The target was steroid Delta-isomerase from Polymorphobacter sp.

Target sequence: MLDIEKMTAAVHAYVEGFAKGDPSIIANLFAEDATVEDPIGSPIRHGRAAIHAFYTESMQTGAKLTINGPIRVGADHAAFAFSVNLHFGGSDKHVDVIDTFRFNDNNEITEMRAFWGPGNMHGF

Starting nanobody, numbered sequentially along the chain: QVQLVESGGALVQPGGSLRLSCAASGFTLKSALVRWYRQAPGKEREWVAGMFVVFDYKSYEDSVKGRFTISRDDARNTVYLQMNSLKPEDTAVYYCNVDTKGSYWGQGTQVTVSS

In silico complex, binder last:
């Protein structure tokens, strides 16, 4: 049985990675063969190296995350709503997102999916 | 310093195709929000297509969906607008806009669709 506290801690570490601008904090949360689909419907990134590269680039946007409401944890999944805060073109922008994480028995993320689209983008 | 250079505008017959380029220097487009706008004579500038590059997230104005495709070439630090099935109403000056820490515009490239 997966540890609720460890799955919750992974969500906070994900947010902290953006706060520190450190993509290795995020990449180390993932299993070696994990996947990231961000946003839903975009090309899936496979493996820790591709995931590290993705978060390295996304952190160059200056993105900071704010969790909105409770982190939901059940079975081998976590789901959480959050805002991505950005400053582009001299103005503040944000994206409202839900992430889901699926974990393996070693508490590593094996699948991350980010739910957002045009209706969730504000200030763009 | 940031520079944007648009190219690819030309005179083309209806039904033809063009590929516009927006080449950036002074920063990487990988972390940028890139948009194409156009301005027809006597009209206001209107949004055509956009790409949030790091996410490979693309969006299009309704009248160009299925005909125009935005894409990127990271090695050349360039974003493209492939325009197919061109119509006379697509005639305009096309502008590349890039948001990063600031907002930057290219000089525009003229597209004319006429028989």
């Amino acid at each position: 049985m997966l540890d609720i506290e460890k799955m919750t801690a992974a969500v906070h570490a994900y947010v902290e990675g953006f706060a520190k601008g450190d993509p290795s904090i995020i990449a180390n949360l993932f299993a070696e063969d994990a996947t990231v689909e961000d946003p839903i419907g975009s090309p899936i990134r496979h493996g820790r190296a591709a995931i590290h590269a993705f978060y390295t680039e996304s952190m160059q946007t200056g993105a900071k995350l704010t969790i909105n409401g409770p982190i939901r944890v059940g079975a081998d999944h976590a789901a959480f709503a959050f805002s991505v805060n950005l400053h582009f073109g001299g103005s503040d922008k944000h994206v409202d997102v839900i992430d889901t994480f699926r974990f393996n028995d070693n508490n590593e993320i094996t699948e991350m999916r980010a739910f957002w689209g045009p209706g969730n983008m504000h200030g763009f | 310093q940031v520079q944007l250079v648009e190219s690819g505008g030309a005179l083309v017959q209806p039904g033809g195709s063009l590929r516009l380029s927006c080449a950036a220097s002074g920063f990487t487009l990988k972390s940028a929000l890139v948009r194409w706008y156009r301005q027809a004579p006597g009209k206001e500038r209107e949004w055509v297509a956009g790409m949030f590059v790091v996410f490979d997230y693309k969006s299009y104005e309704d009248s160009v969906k299925g005909r125009f495709t935005i894409s990127r070439d990271d090695a050349r630090n360039t974003v493209y607008l492939q325009m197919n099935s061109l119509k006379p109403e697509d005639t305009a000056v096309y502008y590349c806009n890039v948001d990063t820490k600031g907002s930057y515009w290219g000089q525009g490239t003229q597209v004319t669709v006429s028989s």

All structures and binding effects described here were computed, and none was measured.

The first design made Asp56→Asn in the binder's CDR2, where the aspartate lay against the target's Pro43. The variant was predicted to bind less strongly. No reliable pose emerged for it. Asparagine keeps the size but drops the charge, so the charge may have mattered, though a contact with proline did not explain why.

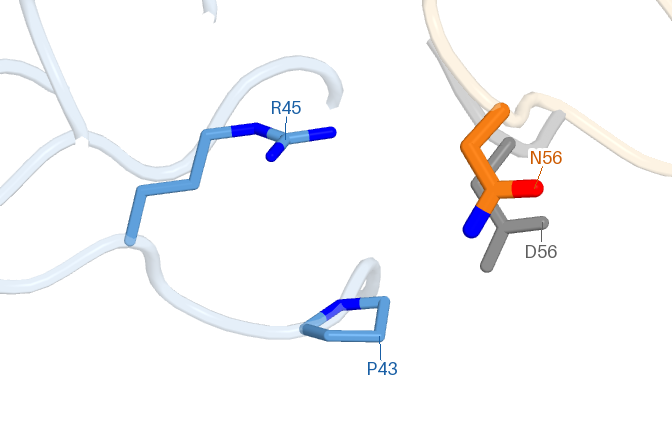
Asp56→Asn near the target's Pro43 and Arg45, with the old side chain in gray, the new one in orange and target residues in blue. Each close-up shows one of several predicted models, with close polar atoms joined by dashes; a bond that most other predictions lack is treated as absent in the text.

Ser31→Gly removed a CDR1 side chain that touched the target's Gln60. Judged against the working design, still the starting sequence, the predicted hold was looser. The binder's placement became uncertain, perhaps because glycine made the loop more flexible.

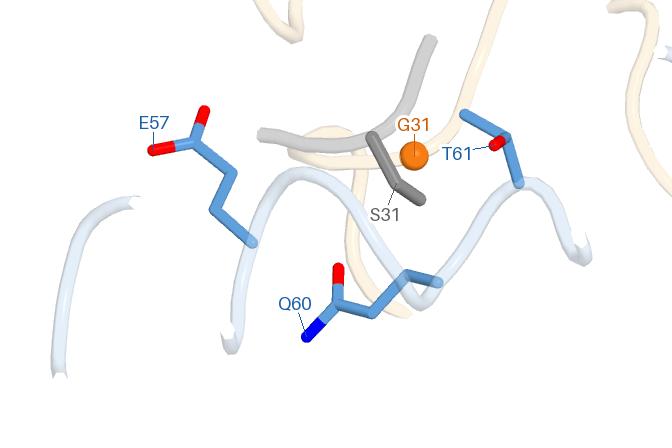
Ser31→Gly beside the target's Glu57, Gln60 and Thr61.

Phe55→Arg replaced a CDR2 ring that sat against the target's Asp38, Phe54 and Trp116. With this substitution, computed binding was reduced. The complex could not be modelled with confidence. Pairing with Asp38 was conceivable, but the aromatic neighbours seemed to suit a ring better than a flexible, charged chain.

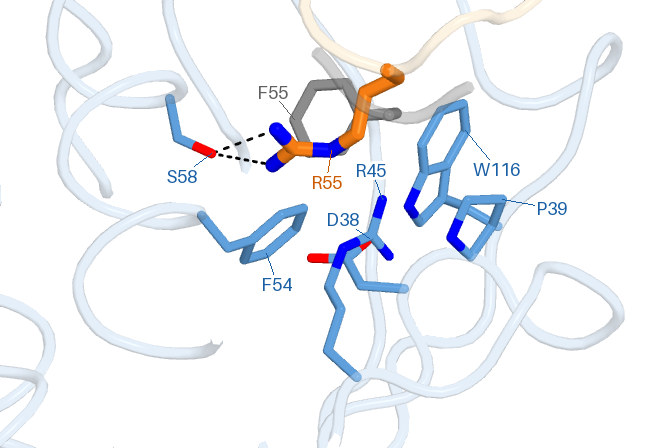
Phe55→Arg among the target's Asp38, Phe54 and Trp116.

Phe55→Lys put another base in place of the same ring. If it were made, binding would be expected to suffer. Again there was no dependable pose, suggesting that a positive charge near the target's Asp38 could not repay the lost aromatic packing.

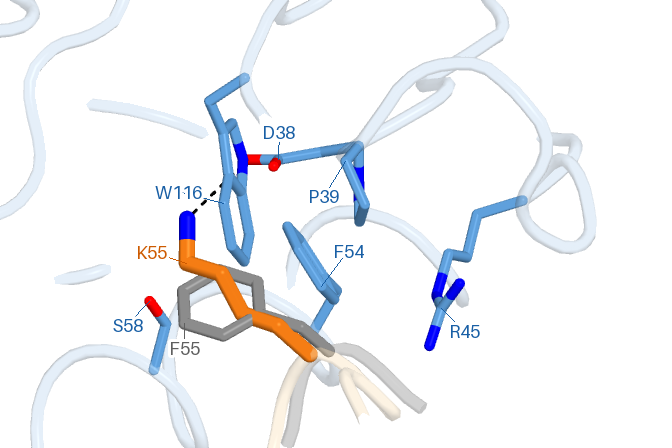
Phe55→Lys among the target's Asp38, Phe54 and Trp116.

Gly102→Asp changed a CDR3 residue that only grazed the target's Gly89. Predicted affinity improved, and this became the working design. The aspartate also hardly reached Gly89, but the binder's Lys101 gained a backbone-to-backbone hydrogen bond with it. Replacing glycine may have steadied the loop in a shape suited to that pairing.

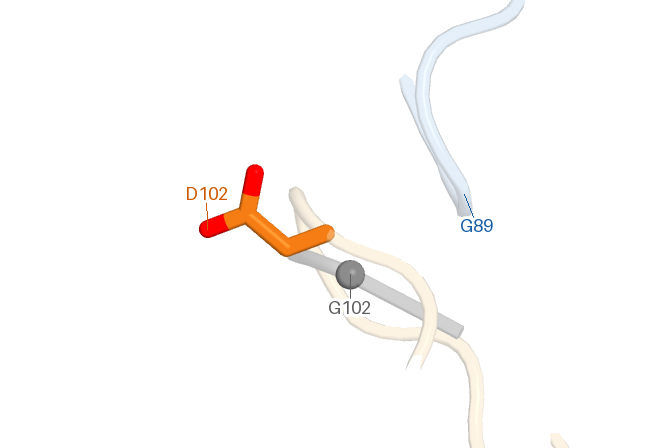
Gly102→Asp near the target's Gly89.

Arg35→Pro altered the end of CDR1, where the arginine brushed the target's Lys93 and Phe124. The modelled complex bound far less tightly than the working design and had no well-defined arrangement. Such light contacts could hardly account for this. Proline, which lacks a backbone NH, more likely disturbed the nanobody's own strand.

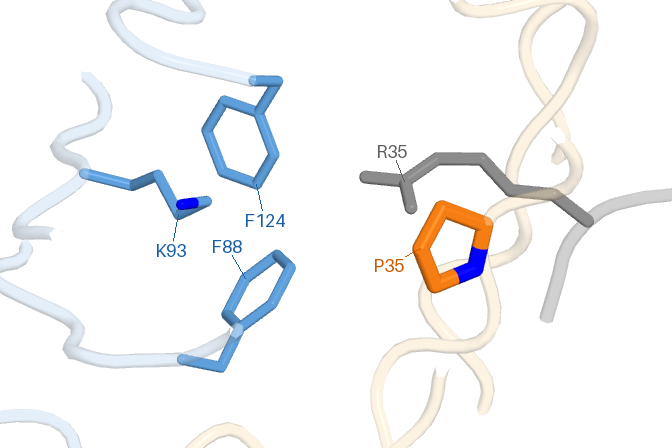
Arg35→Pro near the target's Phe88, Lys93 and Phe124.

Phe55→Tyr added a hydroxyl to the ring, which now touched the target's Asp38, Pro39, Phe54 and Trp116. The variant was predicted to bind more strongly, and it was carried forward. Tyrosine kept Asp38, Phe54 and Trp116 and reached Ser58 in place of Pro39, while the binder's Asp56 settled against the target's Pro43. A ring with a polar tip plausibly suited this partly aromatic, partly polar pocket.

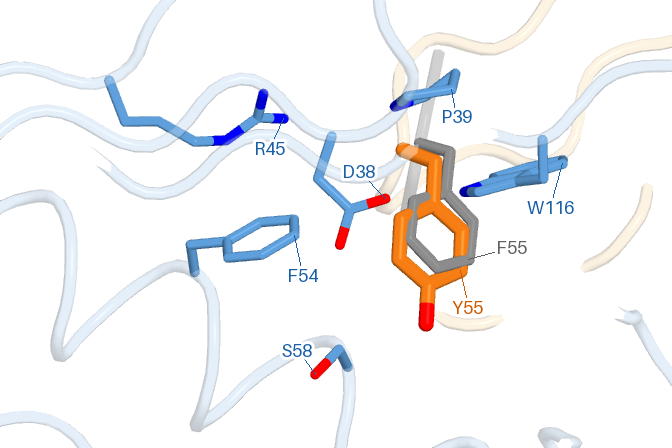
Phe55→Tyr among the target's Asp38, Phe54, Ser58 and Trp116.

Tyr55→Val shortened the side chain contacting the target's Asp38, Phe54, Ser58 and Trp116. Against the working design, the computed hold was much looser. No convincing pose was found. Valine is hydrophobic but presumably too short to fill the space a ring had occupied.

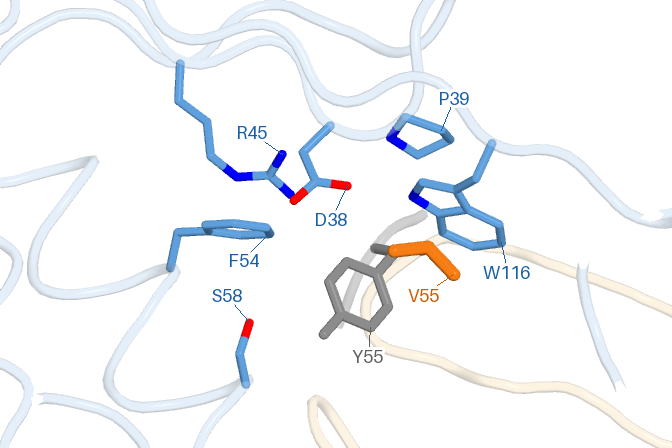
Tyr55→Val among the target's Asp38, Phe54, Ser58 and Trp116.

Leu33→Phe/Tyr57→Leu/Lys101→Gly/Asp102→Glu changed all three loops. Leu33 had rested on the target's Phe88 and Phe124, and Tyr57 on Trp116, Gly117, Pro118 and Met121. Lys101 had made backbone hydrogen bonds with the target's Gly89 and Gly90, and Asp102 had skimmed Gly89. With all four applied, predicted binding was greatly reduced. The pose was unresolved. Glycine at 101 might have loosened the backbone pairing, but no single substitution could be blamed.

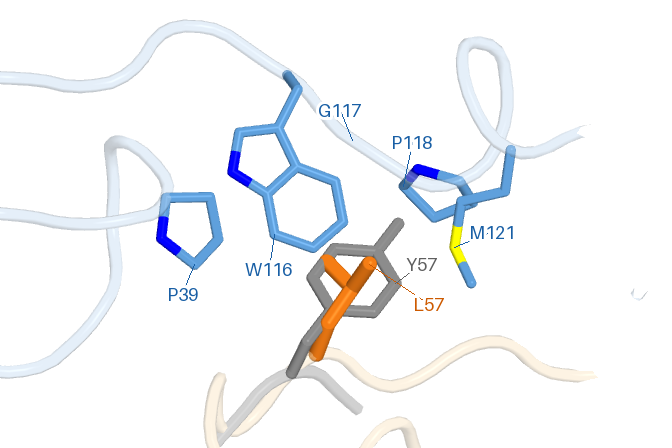
Tyr57→Leu, one of the four substitutions, beside the target's Trp116, Pro118 and Met121.

Ser31→Gly/Leu33→Phe/Tyr55→Phe/Asp102→Gly came next. On the target, Ser31 had touched Gln60 and Thr61, Leu33 the Phe88 and Phe124 rings, Tyr55 the pocket by Trp116, and Asp102 just the edge of Gly89. If these were made, binding would be expected to be severely compromised. No trustworthy complex resulted. The set undid both earlier gains and repeated the unfavorable glycine at 31, so it said little about Phe33 itself.

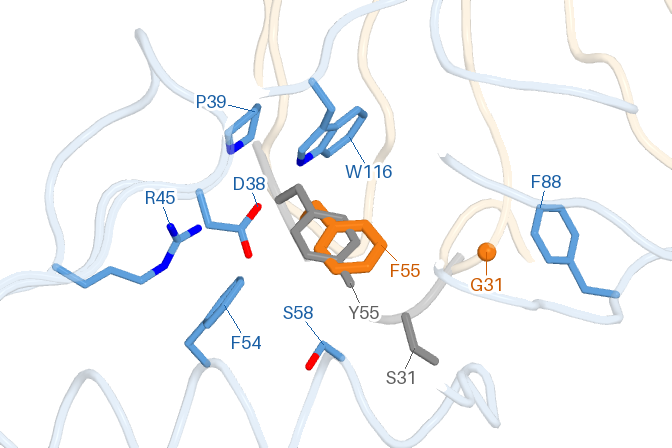
Tyr55→Phe and Ser31→Gly, with the target's Asp38, Phe54, Phe88 and Trp116.

Asp99→Thr changed a CDR3 residue lying against the target's Phe88 and Gly89. Predicted affinity declined from that of the working design. Threonine kept Phe88 but lost Gly89. It also removed a negative charge near the target's Lys93, a salt-bridge partner in the starting model, and either loss could have contributed.

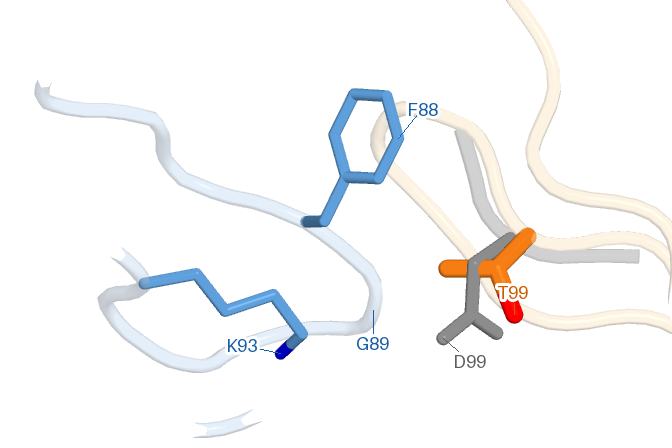
Asp99→Thr near the target's Phe88, Gly89 and Lys93.

Tyr57→Leu was then tested alone, replacing the CDR2 ring that covered the target's Trp116, Gly117, Pro118 and Met121. The complex was predicted to bind more tightly, and it became the working design. Leucine kept all but Met121, and the binder's Tyr55 gained contact with the target's Pro39. A smaller hydrophobic side chain may have let the loop seat better.

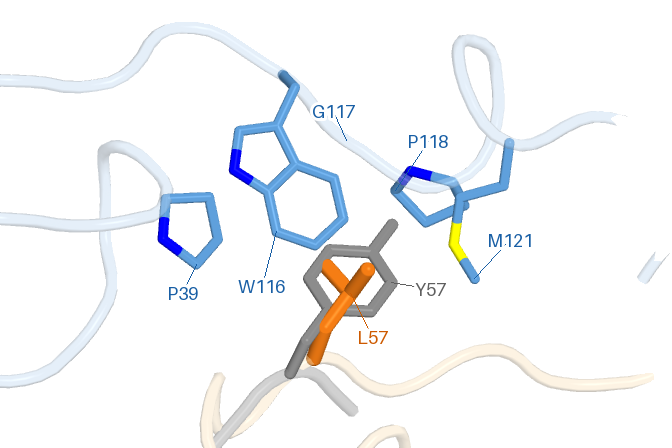
Tyr57→Leu beside the target's Pro39, Trp116, Pro118 and Met121.

Phe52→Pro removed a CDR2 ring that met the target's Thr61, Phe88 and Met121. The variant was expected to bind far less strongly. Its position on the target was unsettled. Proline likely both emptied a hydrophobic contact and strained the backbone leading into the loop.

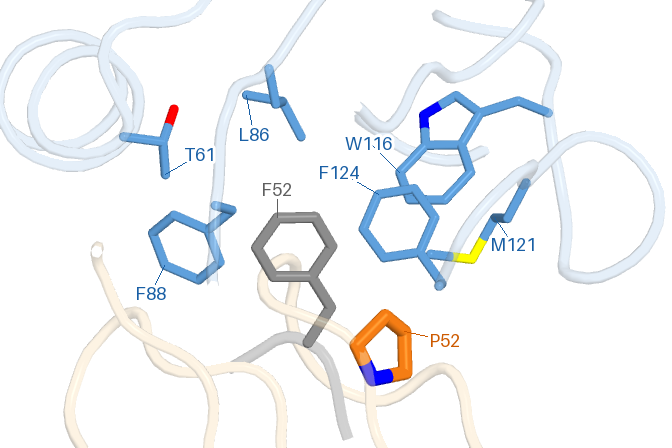
Phe52→Pro among the target's Thr61, Phe88 and Met121.

Lys30→Arg/Ser31→Pro/Leu33→Phe/Lys58→Pro combined three CDR1 substitutions with one in CDR2. Lys30 had touched the target's Glu57, Ser31 its Gln60 and Thr61, and Leu33 its Phe88 and Phe124, while Lys58 had no stable partner. Judged against the working design, the modelled hold was firmer, and all four were kept.

Arg30 formed a salt bridge with the target's Glu57, and Phe33 added Met121 to the two phenylalanines. Pro31 made no lasting contact, and Pro58 just reached the target's Pro118. The binder's Ala32 and Asp99 gained packing on Phe88, although Arg35 came close to the target's like-charged Lys93. The binder's Phe52 lost Thr61 and Phe88, and Tyr55 lost Ser58. The salt bridge, larger ring and stiffer loops could each have helped, but their effects were not separated.

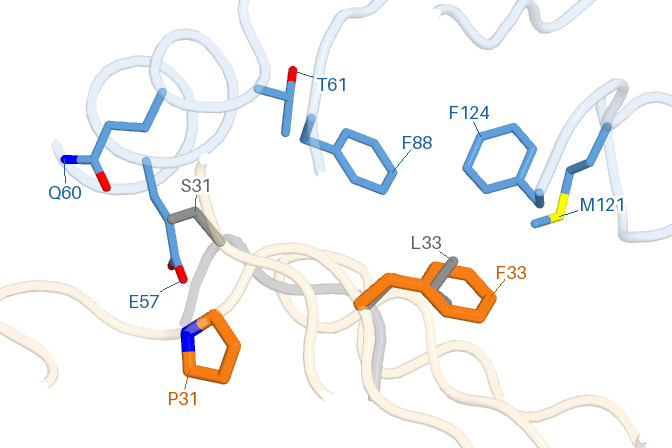
Leu33→Phe and Ser31→Pro, with the target's Gln60, Thr61, Phe88, Met121 and Phe124.

Leu29→Lys/Ser59→Ile changed a CDR1 residue with no regular target contact and a CDR2 serine that grazed the target's Pro118. With both applied, computed binding was enhanced, and the pair entered the working design. Lys29 still had no steady partner. Ile59 packed against the target's Pro118 and Met121, while the binder's Leu57 let go of Pro118. Covering that nonpolar patch was a plausible explanation, though isoleucine was never tested alone.

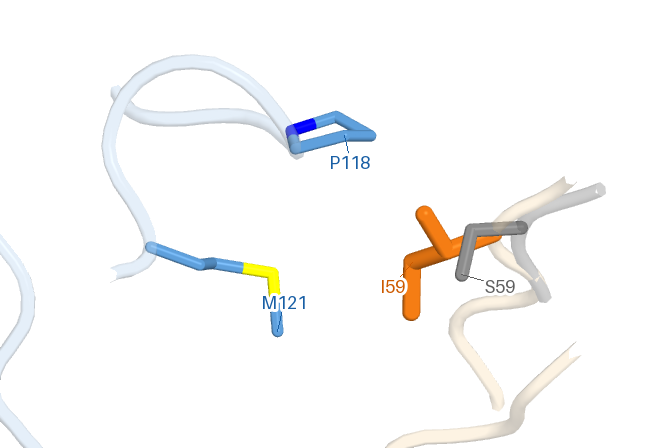
Ser59→Ile beside the target's Pro118 and Met121.

Phe52→Trp/Val54→Leu enlarged two CDR2 residues. Phe52 now lay on the target's Trp116, Met121 and Phe124. Val54 touched the target's Phe54, Glu57 and Ser58, and its backbone hydrogen-bonded to Arg45. If both were made, binding would be expected to weaken. Tryptophan added the target's Leu86 and Val95, while leucine kept the packing but lost the hydrogen bond. The extra bulk may have displaced the loop.

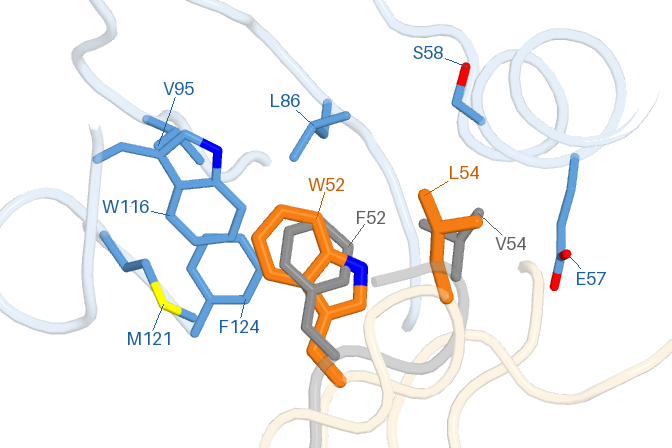
Phe52→Trp and Val54→Leu, with the target's Glu57, Leu86, Val95 and Trp116.

Leu57→Pro replaced a side chain that rested on the target's Trp116. Predicted affinity fell sharply from that of the working design. Proline held no consistent target contact. Tyrosine and leucine had both reached Trp116, so losing it probably mattered, as might the constraint of a second proline next to the binder's Pro58.

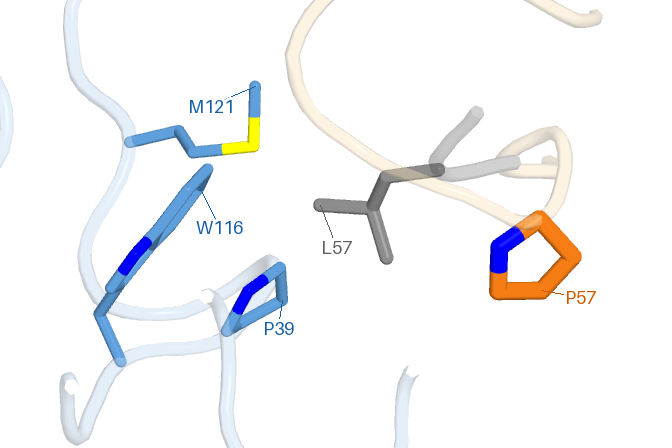
Leu57→Pro near the target's Pro39, Trp116 and Met121.

Phe52→Val shrank the residue lying on the target's Trp116, Met121 and Phe124. The complex was expected to bind much less tightly than the working design. It could not be placed reliably, and valine was probably too small to span those three side chains.

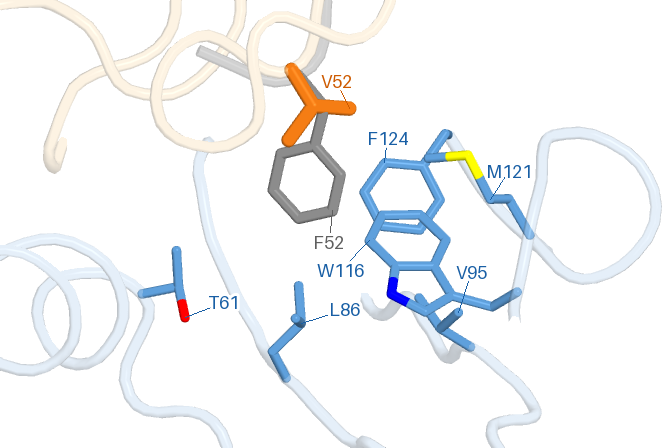
Phe52→Val among the target's Trp116, Met121 and Phe124.

Phe52→Trp, this time alone, enlarged that same ring. The variant was predicted to bind far less strongly. Tryptophan kept all three partners and added the target's Val95. The binder's Ala32 reached the target's Gln60, and Phe33 reached Thr61 and Leu86. However, Arg30 lost its packing on Glu57, and Thr100 and Lys101 lost their backbone hydrogen bonds to Gly89. The larger ring apparently shifted the binder, trading those anchors for less useful contacts. Why the penalty had been smaller alongside Leu54 was unclear.

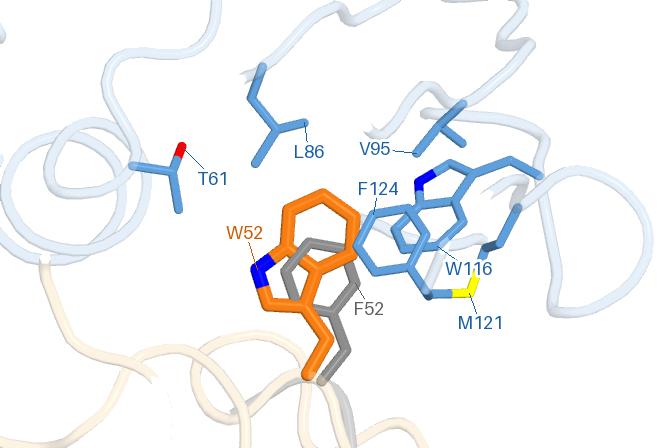
Phe52→Trp among the target's Val95, Trp116, Met121 and Phe124.

The best design overall was the one completed by Leu29→Lys/Ser59→Ile, which also carried Lys30→Arg/Ser31→Pro/Leu33→Phe/Phe55→Tyr/Tyr57→Leu/Lys58→Pro/Gly102→Asp. It was predicted to bind far better than the start, with a confidently modelled interface.

Final sequence: QVQLVESGGALVQPGGSLRLSCAASGFTKRPAFVRWYRQAPGKEREWVAGMFVVYDLPIYEDSVKGRFTISRDDARNTVYLQMNSLKPEDTAVYYCNVDTKDSYWGQGTQVTVSS

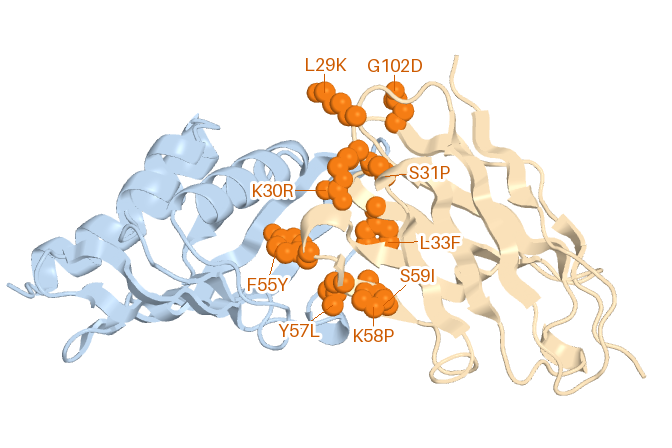
The whole final complex, with the target in pale blue, the binder in pale orange and side chains that differ from the start as orange spheres.

For this target, the predictions favored a hydrophobic core of well-matched size. Binder position 55 needed an aromatic ring, preferably tyrosine, against the target's Asp38, Pro39, Phe54 and Trp116. Position 52 did best with phenylalanine on Trp116, Met121 and Phe124, and position 57 with leucine on Trp116. Phe33 against the target's Phe88 and Ile59 against Pro118 and Met121 extended this core, though both arrived with other substitutions.

Around the core, the favored design held polar anchors: Arg30 paired with the target's Glu57, the Val54 backbone with Arg45, and the backbones of Thr100 and Lys101 with the Gly89–Gly90 loop. Aspartate was preferred to the alternatives tried at binder positions 56, 99 and 102. The predictions argued against basic or small residues at 55, valine or tryptophan at 52, glycine at 31, and proline at 35, 52 or 57, although proline was accommodated at 31 and 58. Added contacts were not favored when they came at the cost of the backbone hydrogen bonds.